Scientist: The target is a STAS/SEC14 domain-containing protein from Nocardia.

Target sequence: MPLQPIPDLPAATIGFRASGTVTAEDYTQVLDPAIEAALRHQQPVNIVYVLGPDFDRYSLDAMWQDMKLARVPRSAWGRIALVTDHKTLGEAVHLFGFLIPAEVRVFPVSAESDALAWVG

Starting minibinder: MNELIEFLLALEEFVENEKNEAALTGVATAIILLRVAIDDEEKRGADPKAIKRARYLHKRLVKIAVKARKRFYEEYENQ

The predicted pose of the binder on its target:
């Protein structure tokens, strides 16, 4: 399963574990419904993405789907934690994360619990 | 590589035509992931000319996204 929800999180926080290649189908079947439900329940919504050692990449069609999620107002997003040891991804977030209108932090995989505590 | 370059061009057109500020988060995410995708293709030995073109298009996309972000957030702050 390329994209699996993290269970038992606080009401305003959703989380996902990614492995392999994440596709547009993973977004439409897993991510979109969970985000839509969280936004209807309570805002702002915090997000935790765990991209462990099994994670490879997002497909191009997943990138298009992720971009469509940005149709939600910036005030709907709280904190976004990225948990990964992927060096080029961490560097890219440092270089381009300023474009994201939310509070974003990158945590090593060993600090997953710190990431969960930080978002909420 | 051809799909990645086509995606960069399509995303640039999207950003230039997009009037909804909410799309900026997704564009920013795509910019981050595309940088990683270009690096991965280079590590796999993709054609150096194609990599150079992809990096050029990526830089151009970032400039357009920065301009769009400035326009939307300045407008929002004045409201």

Colleague: However plausible, the structures and binding effects here are all predictions, not measurements.

Scientist: Do A22S, G26P and Y76R make the binder stick better?

Colleague: Yes, predicted binding improves, and this mutant becomes the working design. On binder helix 2, Ser22 trades alanine's packing against target Arg71 and Val72 for a hydrogen bond to the Val72 backbone. Pro26 nestles against target Asp66, Met67 and Ala70, which glycine only grazed. These gains may outweigh placing helix 3's Arg76 near the target's positive Arg74.

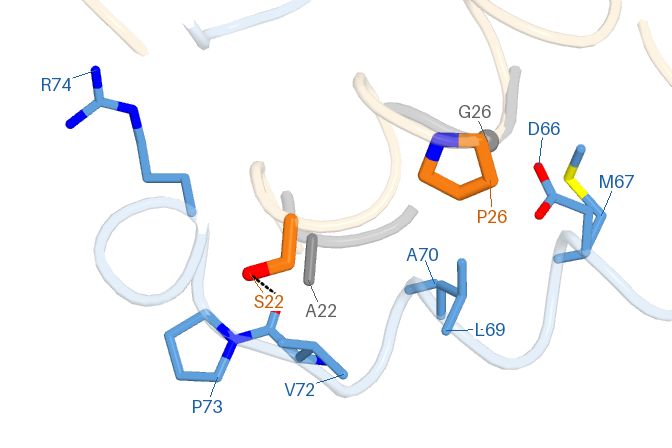
A22S and G26P near target Asp66, Met67, Ala70 and Val72, with old side chains gray, new ones orange and target residues blue. In every panel, a dashed line is a polar contact in that particular model; the description keeps to bonds found in a majority of the models.

Scientist: I need a binder at least as good as the working design. Does L4E, I32K, R69Y clear that bar?

Colleague: No, it is predicted to fall far short, with no reliable binding arrangement. Binder Ile32 sat among target Ala92, Val93 and Phe96, so burying lysine's charge there is a likely cause, though the other substitutions may contribute.

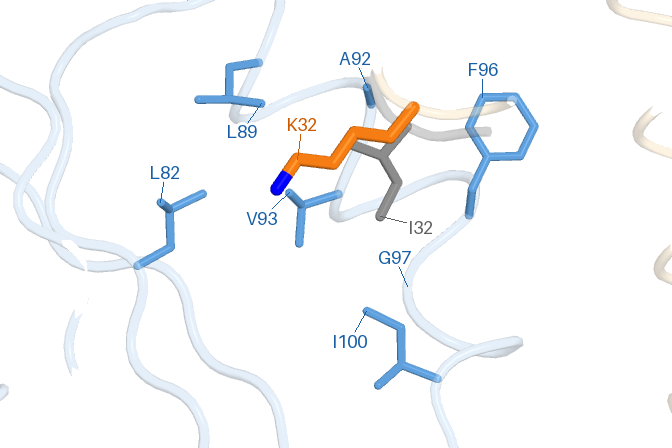
I32K overlaid on the earlier pose, near target Ala92, Val93 and Phe96.

Scientist: Would F7L leave it binding any differently?

Colleague: No, essentially no differently in the predictions. On binder helix 1, leucine meets target Leu60, Met63 and Trp64 as phenylalanine does, suggesting the ring is dispensable. Phe7 stays.

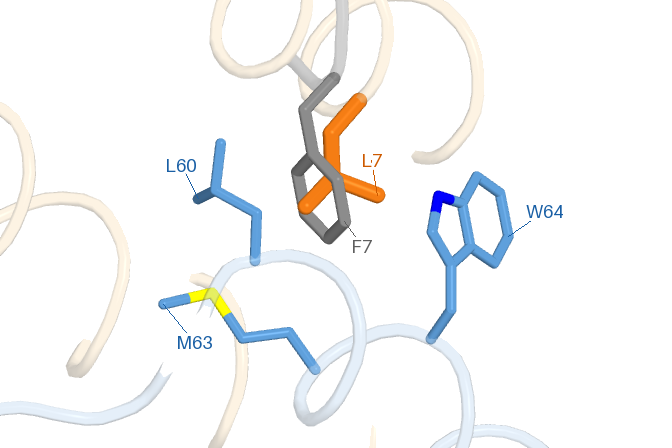
F7L beside target Leu60, Met63 and Trp64.

Scientist: Does P26Q improve binding?

Colleague: No, predicted binding worsens. Glutamine keeps target Met67 and Ala70 but loses proline's packing against Asp66, although binder Thr29 gains a hydrogen bond to that aspartate. Proline's compact, rigid ring probably fits better.

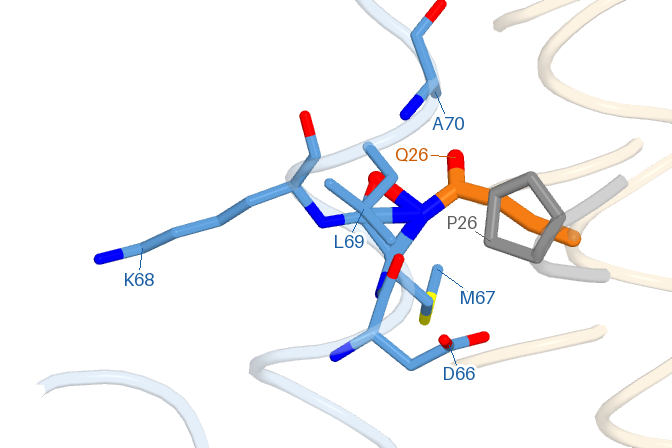
P26Q beside target Asp66, Met67 and Ala70.

Scientist: Does F7Y, A23G, R35Y at least match the working design?

Colleague: Yes, it is predicted to surpass it, and all three carry forward. Binder Tyr7 keeps its packing and adds a hydrogen bond to the target's Met63 backbone. On helix 2, Arg35 met target Ala92 and Phe96; Tyr35 also covers Thr88, Glu91 and Leu95, hydrogen bonding to Glu91. Binder Asp39 gains a bond to target Thr88, while position 23 remains peripheral. Both tyrosines plausibly help, but neither is tested alone.

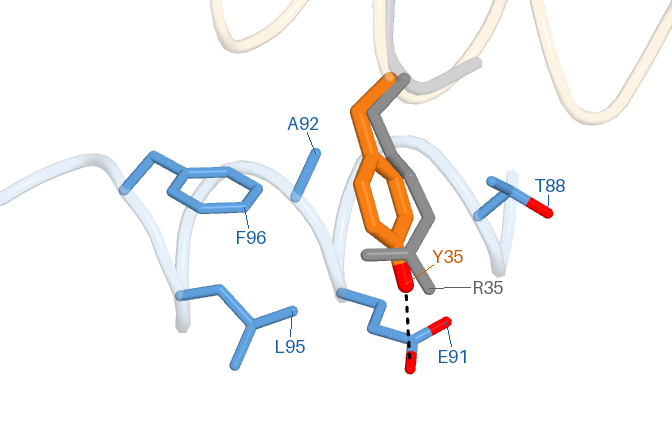
R35Y beside target Thr88, Glu91, Ala92, Leu95 and Phe96.

Scientist: Would P26Y, I31G and R44E change binding?

Colleague: Yes, it is expected to weaken. Binder Gly31 gives up isoleucine's contact with target Phe96, and Tyr26 meets target Asp66 instead of Leu69, which proline now touches. Binder Glu44 turns repulsion from target Arg57 into a salt bridge, apparently without making up the loss.

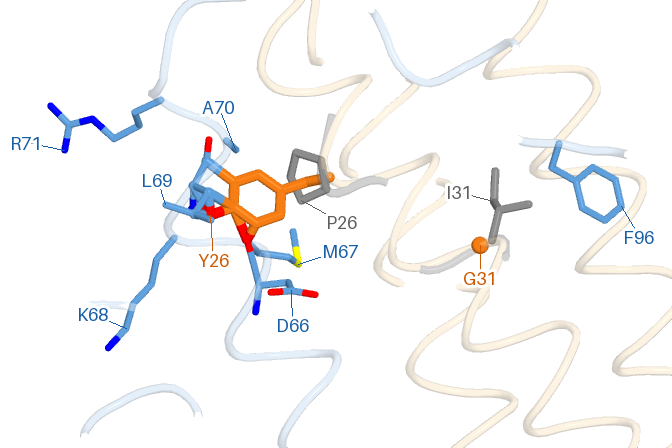
P26Y and I31G near target Asp66, Leu69 and Phe96.

Scientist: Do E21D, S22K and I31F make it stick better?

Colleague: No, predicted binding is far worse. Early in binder helix 2, Asp21 keeps the salt bridge to target Arg74 but loses glutamate's packing, and Lys22 loses serine's hydrogen bond, now made to the target's Ala70 backbone. Binder Phe31 meets target Leu99 rather than Phe96. Any of these could matter.

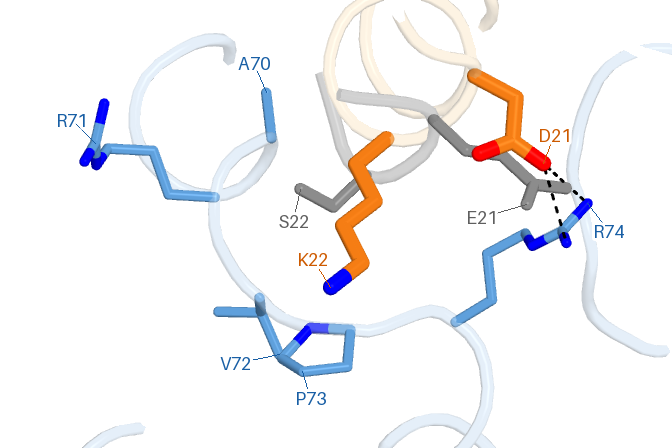
S22K and E21D near target Ala70 and Arg74.

Scientist: Does Y7F, P26G, Y35R hold up against the working design?

Colleague: No, it is predicted to fall short. Restoring these starting residues removes hydrogen bonds to target Met63 and Glu91, along with proline's snug fit and much of binder Tyr35's packing. A regained salt bridge from binder Glu18 to target Arg71 seems insufficient compensation.

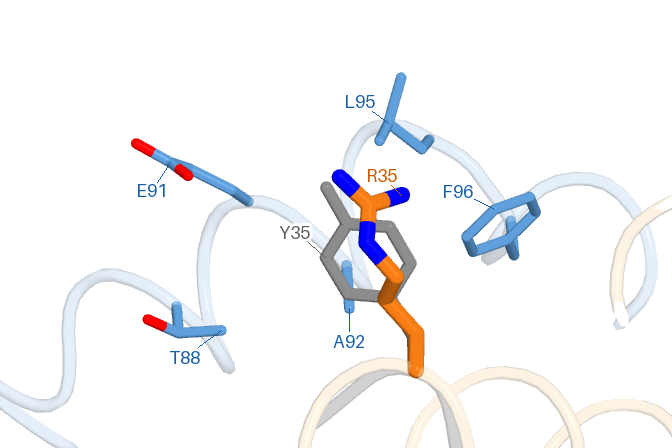
Y35R beside target Glu91, Ala92 and Phe96.

Scientist: Would T29N bind any differently?

Colleague: Yes, more strongly in the predictions, so it joins the working design. On binder helix 2, Thr29 only brushed target Asp66, whereas Asn29 hydrogen bonds to it. As this is the sole substitution, the amide reaching that carboxylate is the likely explanation.

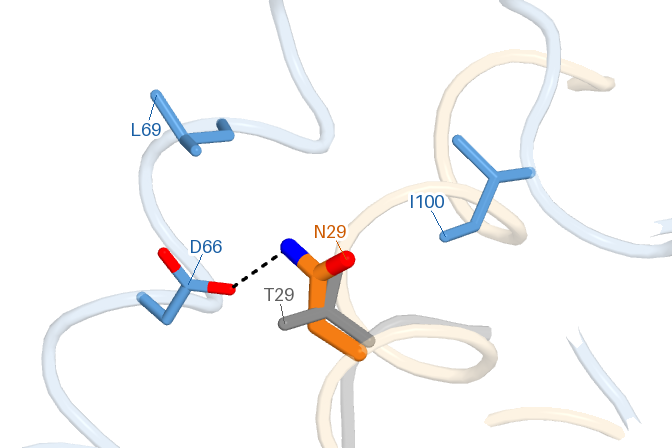
T29N beside target Asp66, Leu69 and Ile100.

Scientist: Do E3D, L33E and R44Y improve binding?

Colleague: No, modelled binding is much worse. Binder Leu33 rested against target Tyr58 and Met63; Glu33 instead puts negative charge near target Asp61, and binder Tyr7 loses its Met63 packing. Binder Asp3 and Tyr44 hardly engage the target, making L33E the main suspect.

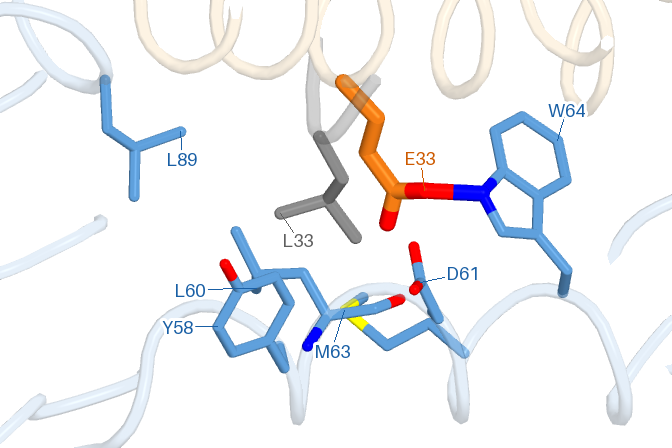
L33E near target Tyr58, Asp61 and Met63.

Scientist: Is I31L, R69K, F72I at least as good as the working design?

Colleague: No, it falls short in the predictions. Binder Leu31 only skims target Phe96, where isoleucine sat firmly, so side-chain shape may matter. On helix 3, Lys69 gains a hydrogen bond to the target's Phe98 backbone. Binder position 72 has no lasting target contact either way, so contacts cannot reveal its role.

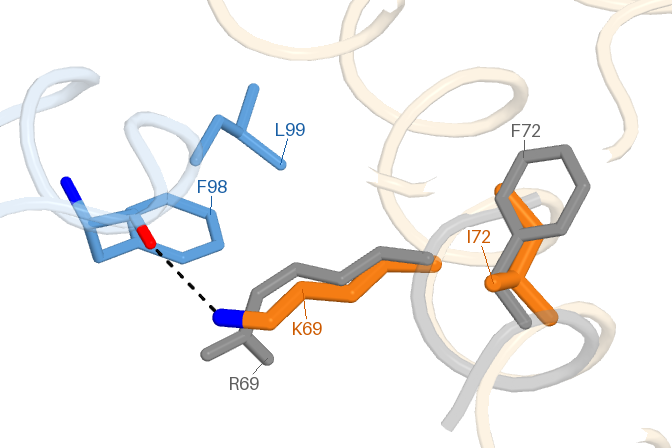
R69K and F72I with target Phe98 and Leu99.

Scientist: Would P26E, E41A and A65Q alter binding?

Colleague: Yes, it is predicted to be far weaker. Binder Glu26 replaces proline's packing with a negative charge beside target Asp66, and binder Ser22 and Asn29 lose their hydrogen bonds, plausibly through that repulsion. On helix 3, Gln65 loosens alanine's contact with target Leu99. Binder position 41 is unengaged either way.

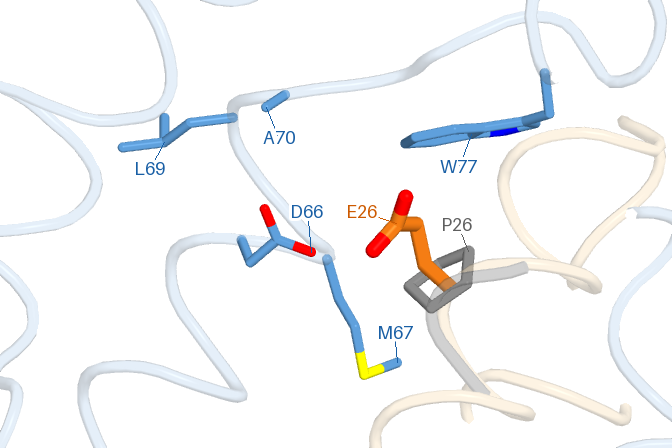
P26E beside target Asp66, Met67, Leu69 and Ala70.

Scientist: Does K43S make it stick better?

Colleague: No, predicted binding stays roughly where it was. Late in binder helix 2, lysine scarcely reaches target Thr88, so serine probably has little to lose. Lys43 stays.

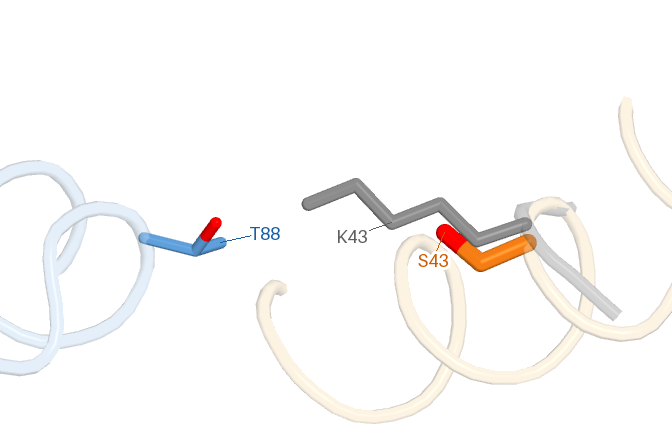
K43S near target Thr88.

Scientist: Does N29T, L33I, V62M measure up to the working design?

Colleague: No, computed binding falls short. Binder Thr29 loses the hydrogen bond to target Asp66, while Ile33 still meets target Tyr58 and Met63, and Met62 still meets target Phe96. Given the result for T29N alone, its reversal probably explains the drop.

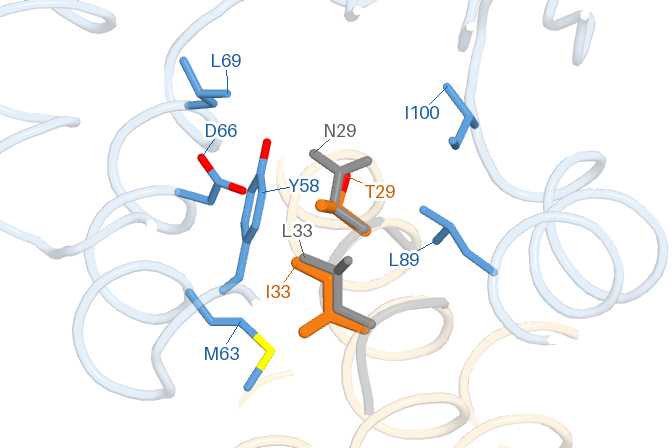
L33I and N29T near target Tyr58, Met63 and Asp66.

Scientist: Would A10M, P26Y and R69V change binding?

Colleague: Yes, it is expected to be much weaker. Binder Tyr26 again trades target Leu69 for Asp66, and binder Asn29 loses its hydrogen bond, perhaps through crowding. On helix 1, Met10 loosens alanine's contact with target Trp64, while binder position 69 remains marginal.

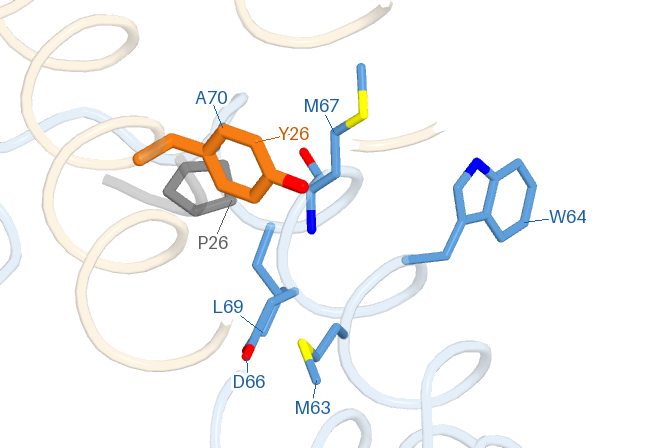
P26Y near target Asp66, Met67, Leu69 and Ala70.

Scientist: Does V62A improve binding?

Colleague: No, predicted binding stays about level. On binder helix 3, alanine still reaches target Phe96, so valine's extra bulk seems unnecessary. The working design keeps Val62.

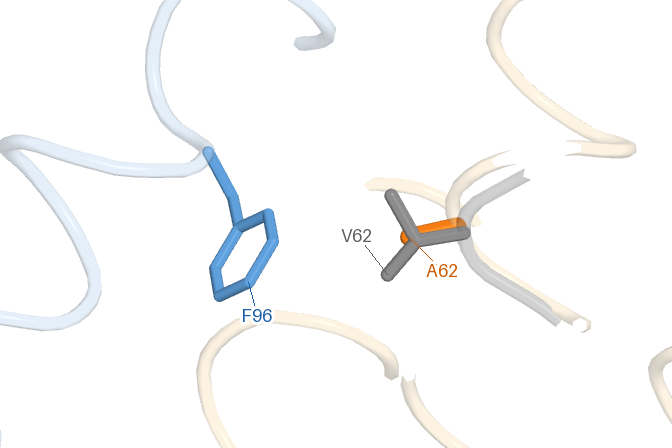
V62A beside target Phe96.

Scientist: Does I32W, R44Y, V66L at least match the working design?

Colleague: No, it is predicted to fall far short. Binder Trp32 keeps isoleucine's partners and adds target Leu82, Leu66 adds target Leu99, and Tyr44 removes repulsion from target Arg57. The contacts don't explain the loss, though tryptophan may be too bulky for its pocket.

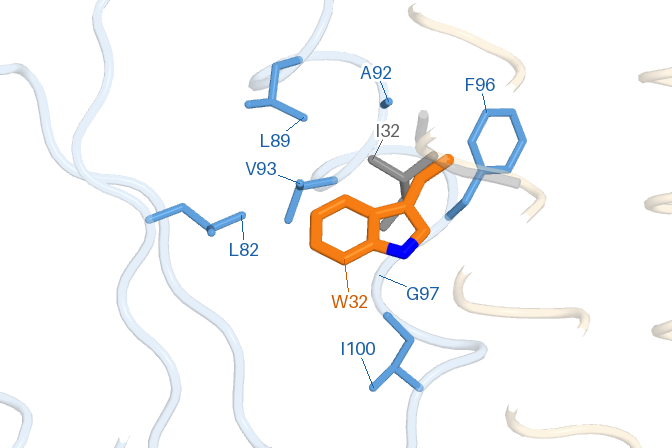
I32W among target Leu82, Ala92, Val93, Phe96 and Ile100.

Scientist: Which design is best overall?

Colleague: The one carrying F7Y, A22S, A23G, G26P, T29N, R35Y and Y76R, predicted to bind far better than the start, with a confidently modelled interface.

Final sequence: MNELIEYLLALEEFVENEKNESGLTPVANAIILLYVAIDDEEKRGADPKAIKRARYLHKRLVKIAVKARKRFYEERENQ

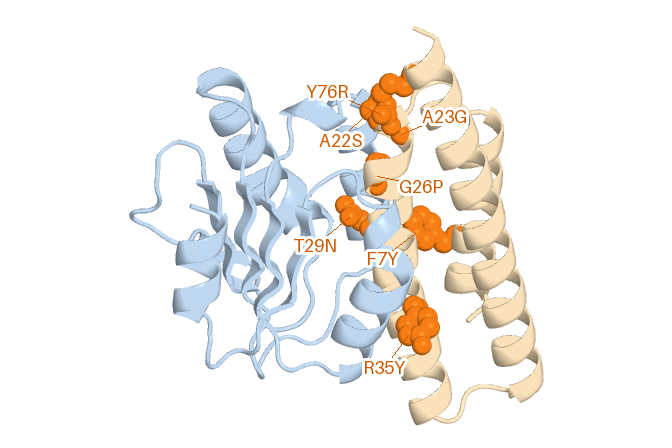
The final complex, with target pale blue, binder pale orange and substituted side chains as orange spheres.

Scientist: What does this target want from a binder?

Colleague: The predictions favor a hydrophobic core on binder helix 2: Ile31 and Ile32 against target Phe96, and Leu33 against target Tyr58 and Met63. They favor compact Pro26 by target Met67 and Ala70, Asn29 bonding to target Asp66, and probably Glu21 and Ser22 holding target Arg74 and the Ala70 backbone. Tyrosines at binder positions 7 and 35 combine packing with hydrogen bonds, while positions 43 and 62 tolerate smaller residues.

They disfavor replacing binder Pro26, especially with an acid or a bulky ring, putting charge at 32 or 33, enlarging 32, or reshaping 31, though most of those warnings come from combined substitutions.